Interviewer: What surface of the target does this binder cover?

Designer: The target is a HicB family protein from Escherichia coli. The binder, a nanobody, covers a patch of strands and loops together with the acidic face of a neighbouring helix. The structures and binding effects we discuss, however plausible, are computed rather than measured.

Interviewer: The target sequence is: MMKTRLLISQASNIITIKGQPAAVTFEADINAFRGKFLNVNGYCDFVATSIEALYREGESALDEWMADCEEDGIALFVKKSKNA

The starting nanobody, numbered sequentially along its chain, is: QVQLQESGGGLVAAGGSLRLSCAASGNVSSIKYVGWYRQAPGKERELVASISSLGTTIYADSVKGRFTISRDNAKNTVYLAMASLKPEDTAVYYCAASLRLYISGPFFSEEWYDYWGQGTQVTVSS

This is the structural model for those sequences.
Amino acid sequence: MMKTRLLISQASNIITIKGQPAAVTFEADINAFRGKFLNVNGYCDFVATSIEALYREGESALDEWMADCEEDGIALFVKKSKNA
Amino acid sequence: QVQLQESGGGLVAAGGSLRLSCAASGNVSSIKYVGWYRQAPGKERELVASISSLGTTIYADSVKGRFTISRDNAKNTVYLAMASLKPEDTAVYYCAASLRLYISGPFFSEEWYDYWGQGTQVTVSS
Repeated sequence: MMKTRLLISQASNIITIKGQPAAVTFEADINAFRGKFLNVNGYCDFVATSIEALYREGESALDEWMADCEEDGIALFVKKSKNA
Repeated sequence: QVQLQESGGGLVAAGGSLRLSCAASGNVSSIKYVGWYRQAPGKERELVASISSLGTTIYADSVKGRFTISRDNAKNTVYLAMASLKPEDTAVYYCAASLRLYISGPFFSEEWYDYWGQGTQVTVSS
């Protein structure tokens, strides 16, 4: 059985985890990636040392953040403002 | 409630080794991150290393390859093994714990940690 790894490559600073966009930056001072969910009501950031680990860390962080928000009665996602 | 107690600090010659311990007590099952921070005289407190409940380890670039963070869940203790110590590693070392996997606020900010130890002095002589 041939092991095939599809080379789908675009350098991107946005990934999607459970339908939610997260910005990814490299933090040189700690030699690690930081992910930041963009549309959350508050802050939900996560850290990992590889791209593969970003998805695992991000999913677990988002799951926990959502559970805390629901327990506290806080809306999960921000609404876009229609007023100036 | 969580309490954190650091130990293992002291005086050590340059090139030497030291192991710090952070023993947690109280509601320890809720801890999701443990970090080691240090503060040298006249400087801001800085991240040294961090470990998550998922096993992710993060190191400041200045200590990568020399320090190792590890966790013993049976003892509710996090260790910082420090090797190849330099005079610039001289600082008070603090253990801190967060109850969240998600990081809120500025990157690894002091406000994100729910609990802090009182610190242990590490002095590296030249």

How do they meet?

Designer: The binder's CDR3 spans both surfaces. Its I103 pairs backbone to backbone with target strand residue D45, while its L101 and Y102 lie against the helix. From CDR1, K32 forms a salt bridge with target E64, and from CDR2, T56 hydrogen-bonds to target E57.

Interviewer: Does T56V/I103H/S104L/F107Q make the binder–target association less stable?

Designer: Yes, far less stable in the prediction, with no reliable pose. Valine cannot make T56's hydrogen bond, and polar residues replace the binder's I103 and F107, which both cover target V47. Any of these could contribute.

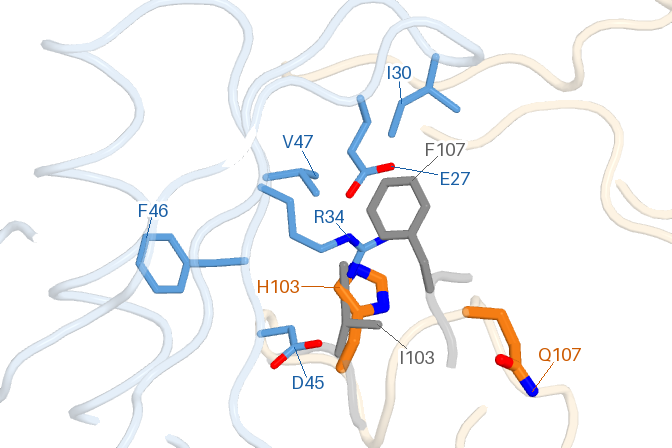
I103H and F107Q near target R34, D45 and V47, with old side chains gray, new ones orange and target residues blue. These views use one predicted model apiece and draw its polar contacts as dashes; the text goes by what most predictions agree on, which may be fewer bonds.

Interviewer: I'd welcome your opinion on whether S52H pushes affinity up or down.

Designer: Sharply down, as modelled. S52 in CDR2 only grazes target E57, yet histidine leaves the binder without a convincing placement. Perhaps there is no room for a ring.

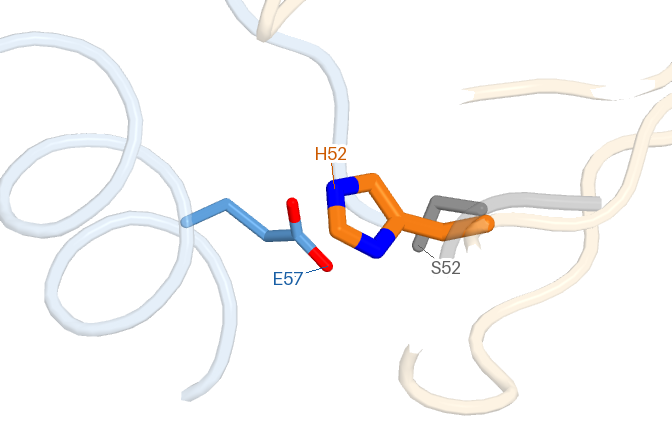
S52H beside target E57, with the variant laid onto the earlier pose.

Interviewer: Does L54F render the binder less effective at binding?

Designer: Yes, it is predicted to be much less effective. L54 in CDR2 rests on target E57, and phenylalanine reaches R56 and S60 as well. The wider contact doesn't explain the loss.

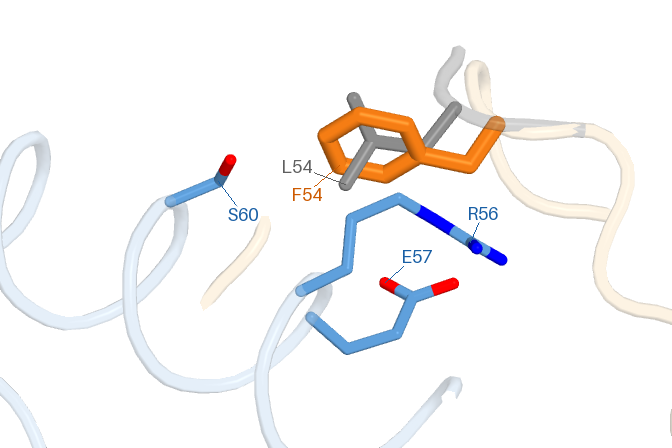
L54F with target R56, E57 and S60.

Interviewer: What happens to binding in the T56N variant?

Designer: Predicted binding drops steeply, and no dependable pose emerges. Asparagine can donate a hydrogen bond, but its longer, differently shaped side chain may not meet target E57 as threonine does.

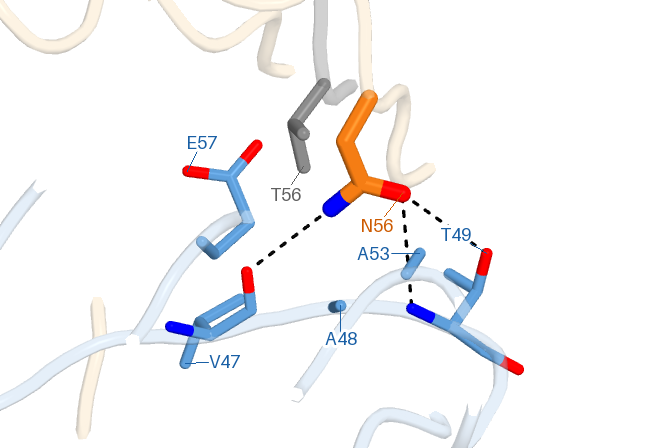
T56N near target V47, A48 and E57.

Interviewer: How would you describe the impact of F107I on binding?

Designer: Positive, by the prediction. F107 in CDR3 touches target E27, I30, R34 and V47, whereas isoleucine keeps just R34 and V47. A branched aliphatic chain may fit these strands more comfortably than a flat ring. This variant becomes the working design.

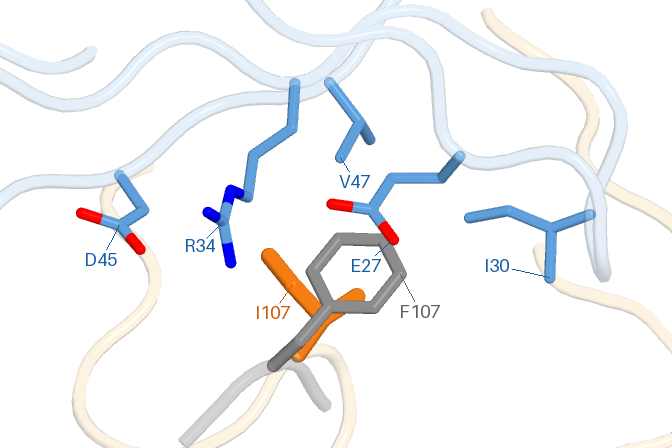
F107I among target E27, I30, R34 and V47.

Interviewer: If we make S52Y/T57V/I58G/Y102R, do we lose affinity?

Designer: Yes, computed affinity falls a long way, and the pose is uncertain. In the working design, S52 hydrogen-bonds to target E57, I58 covers I30 and V47, and Y102 lies against C44, E64 and W65 while hydrogen-bonding to D68. Arginine might seem suited to an acidic helix, but it lacks tyrosine's ring. The individual effects can't be separated.

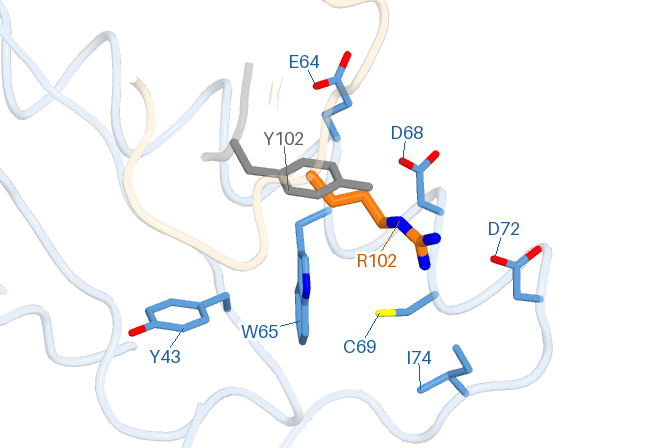
Y102R near target E64, W65 and D68, with the variant laid onto the earlier pose.

Interviewer: Does I58N/L99H/L101I/S104Q destabilize the association?

Designer: Yes, severely in the model, which finds no trustworthy arrangement. Asparagine puts a polar group where I58 meets the target's hydrophobic I30 and V47. Isoleucine changes the branching of L101, which sits on target S60, A61 and E64, and glutamine enlarges S104 beside target Y43. No single cause is established.

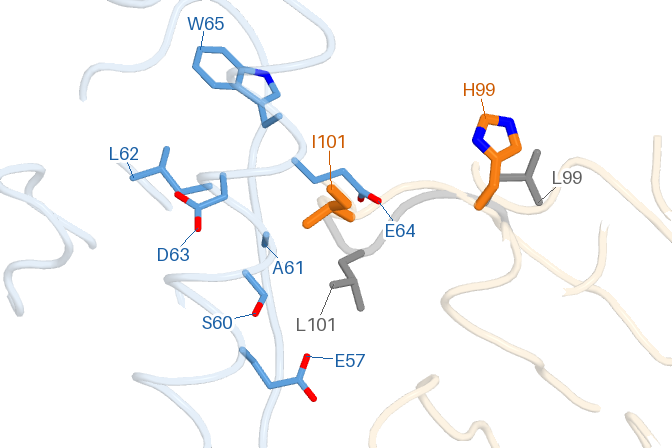
L101I and L99H near target S60, A61 and E64, with the variant laid onto the earlier pose.

Interviewer: Does I107V push affinity up or down?

Designer: Far down, the prediction says, with no clear pose. Valine is only one carbon smaller, but that carbon may be what lets isoleucine reach target R34 and V47.

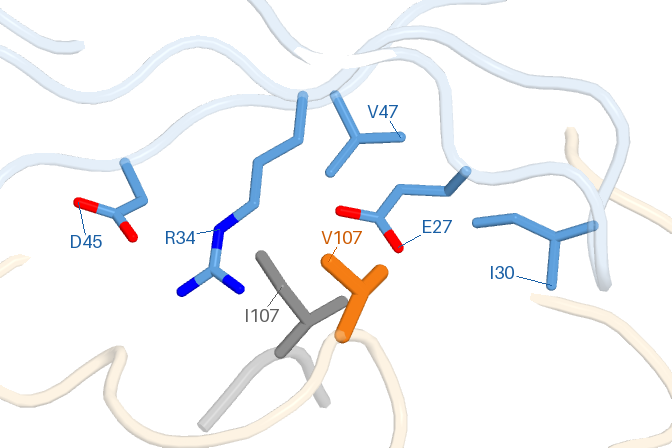
I107V near target R34 and V47.

Interviewer: Is the binder less effective with K32R/Y33W/I58L/G105F?

Designer: No, it is predicted to bind more effectively. Arginine keeps the salt bridge to target E64 and also lies against that residue. W33 in CDR1 rests on target V47, which tyrosine only brushed, and L58 keeps V47 while giving up I30. F105 adds packing on target R34, and the binder's T56 now meets A48. Fuller coverage of the strands plausibly helps, though no one substitution can take the credit. All four join the working design.

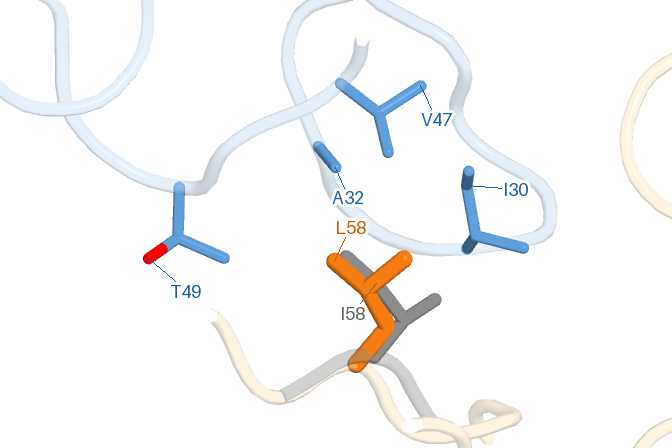
I58L near target I30, V47 and T49.

Interviewer: What happens to binding with T56V alone?

Designer: It is expected to fall greatly. Valine has nearly threonine's shape, still touches target A48 and E57, and even adds V47. But the hydrogen bond to E57 is gone, which suggests that extra hydrophobic contact cannot replace the hydroxyl.

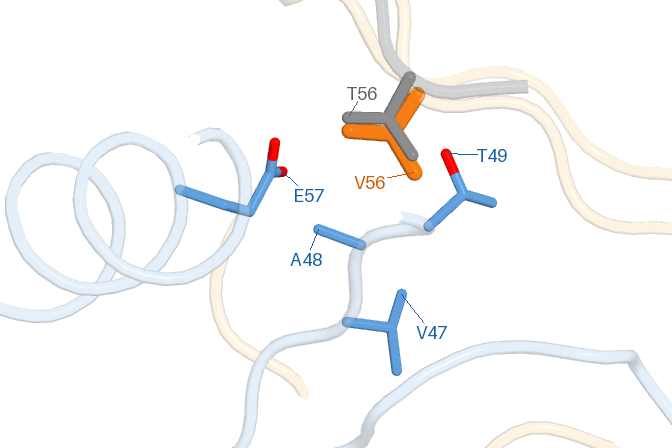
T56V with target V47, A48 and E57.

Interviewer: How would you describe the impact of R32K/L101T/F105Y/F108Y?

Designer: Strongly negative, as computed. Lysine fails to hold the salt bridge to target E64 here, and T101 loses leucine's backbone hydrogen bond to the same residue. Y105 scarcely reaches target R34, and Y108 shifts from V47 to I30. Losing both links to E64 could matter, but the strand contacts change too.

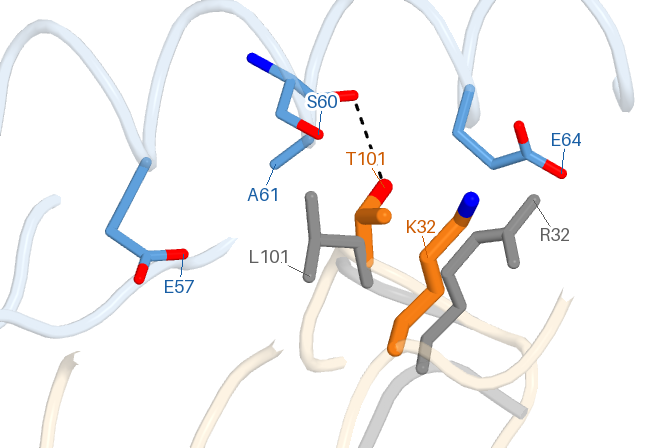
L101T and R32K near target S60, A61 and E64.

Interviewer: If we make I107V in the present working design, do we lose affinity?

Designer: Yes, predicted affinity falls, though less drastically than before. Isoleucine here rests on target E27, R34 and V47, while valine only skims I30 and R34. Contacts appear elsewhere, including a backbone hydrogen bond from the binder's F105 to R34, but apparently don't compensate for the shorter reach.

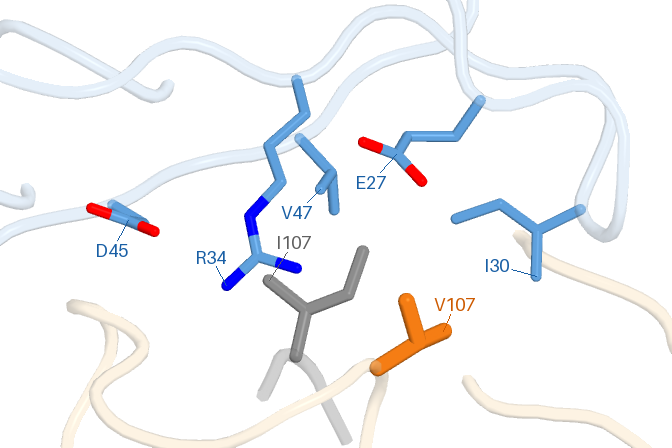
I107V among target E27, I30, R34 and V47.

Interviewer: Does S29R/R32K/T56V/L101F make the association less stable?

Designer: Yes, the modelled association is much weaker, without a credible pose. S29 in CDR1 has no lasting contact to lose, but the other substitutions alter both binder residues that bond to target E64 and remove a hydroxyl facing E57. T56V is already very costly alone, so we learn little about the rest.

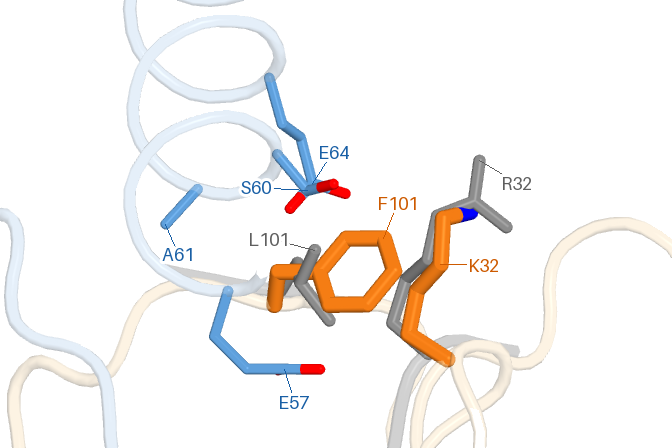
L101F and R32K near target S60, A61 and E64.

Interviewer: Which way does T57A/L101F/I103A/S104K push affinity?

Designer: Down, by a large predicted margin. A103 pairs its backbone with target Y43 instead of D45 and no longer covers V47. F101 keeps A61 but loses S60 and the hydrogen bond to E64. Even the binder's unchanged Y102 loses C44, E64 and its hydrogen bond to D68. CDR3 seems to slip out of register, though which substitution drives that is unclear.

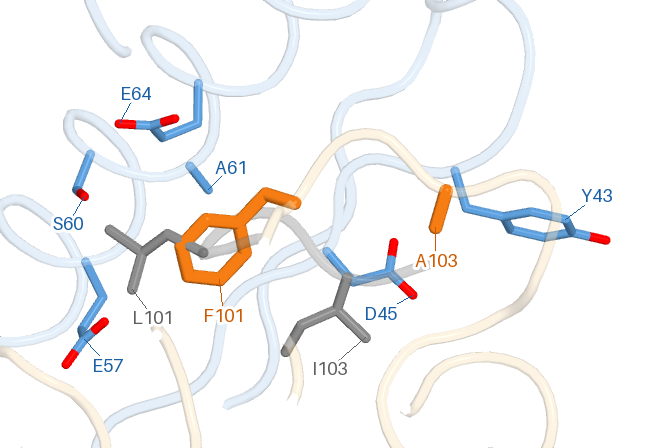
L101F and I103A near target Y43, D45, A61 and E64, with the old binder laid onto the new pose.

Interviewer: Does I103V render the binder less effective?

Designer: Yes, less effective according to the prediction. Valine preserves the backbone pairing and packing with target D45 but falls short of V47. That suggests the side chain contributes beyond the strand pairing.

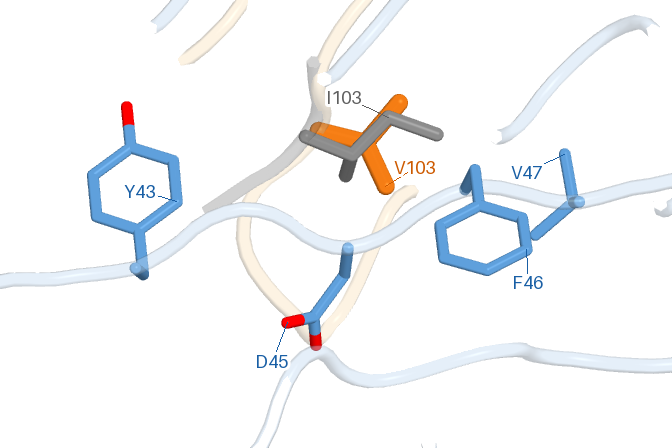
I103V with target D45 and V47.

Interviewer: What happens to binding in the W33F/S52A/L101Y/F108G variant?

Designer: It is computed to drop heavily, leaving the pose unresolved. The binder's W33 and F108 both cover target V47, and one shrinks while the other loses its side chain. Alanine removes the S52 hydroxyl that bonds to E57, and tyrosine brings a ring to the helix. Each could play a part.

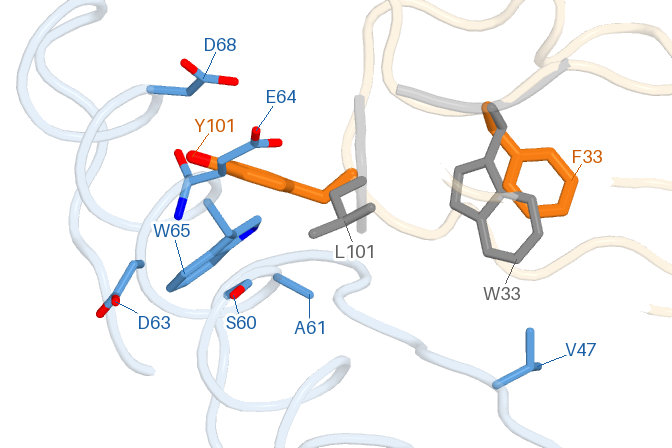
L101Y and W33F near target V47, A61 and E64, with the variant laid onto the earlier pose.

Interviewer: And how would you describe the impact of T56S?

Designer: Very negative in the prediction. Serine keeps the hydrogen bond to target E57 but loses the contact with A48. Alongside the valine and asparagine results, this suggests the site needs both threonine's hydroxyl and its methyl group.

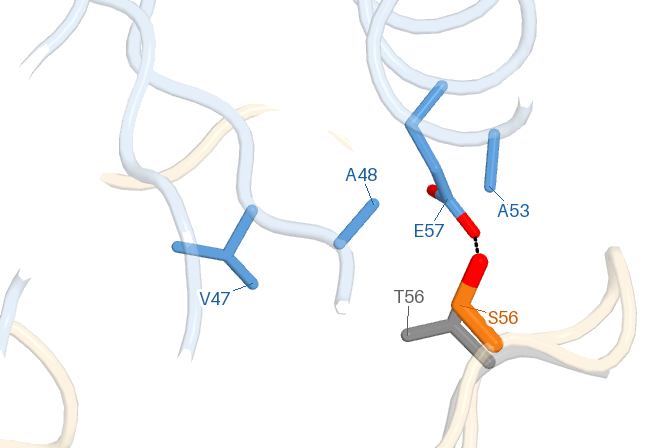
T56S near target A48 and E57.

Interviewer: Which design comes out best overall?

Designer: The working design carrying K32R/Y33W/I58L/G105F/F107I. It is predicted to bind far better than the start, with a confidently modelled interface.

Its sequence is: QVQLQESGGGLVAAGGSLRLSCAASGNVSSIRWVGWYRQAPGKERELVASISSLGTTLYADSVKGRFTISRDNAKNTVYLAMASLKPEDTAVYYCAASLRLYISFPIFSEEWYDYWGQGTQVTVSS

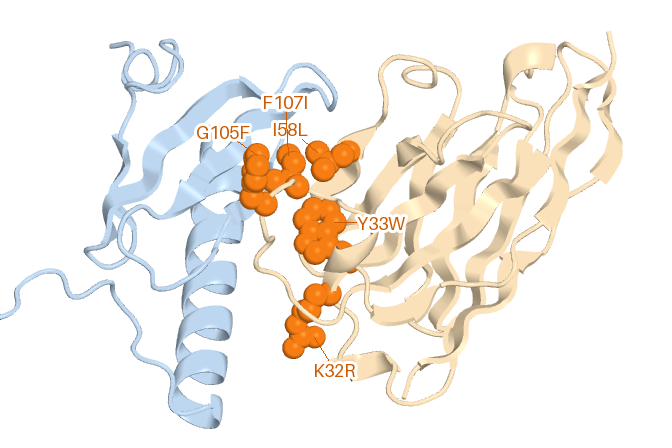
The final complex, with the target pale blue, the binder pale orange and side chains that differ from the start as orange spheres.

Interviewer: So what does this target want from a binder?

Designer: The predictions favor hydrophobic coverage of its strands and well-placed polar bonds to its helix. Target V47 is surrounded by the binder's W33, L58, I103, I107 and F108, with F105 on nearby R34. Isoleucine does better than valine at 103 and 107, and better than phenylalanine at 107. The backbone of I103 also pairs with target D45.

On the helix, target E57 takes hydrogen bonds from the binder's small S52 and T56, E64 takes a salt bridge from R32 and a backbone bond from L101, and D68 bonds to Y102. Support for individual choices at 32, 33, 58, 101, 102, 105 and 108 is less direct, since they change only in groups.

The predictions argue against rings at binder positions 52 and 54, replacing T56 even with close relatives, and shortening either CDR3 isoleucine. Fit appears to matter more than touching extra target residues.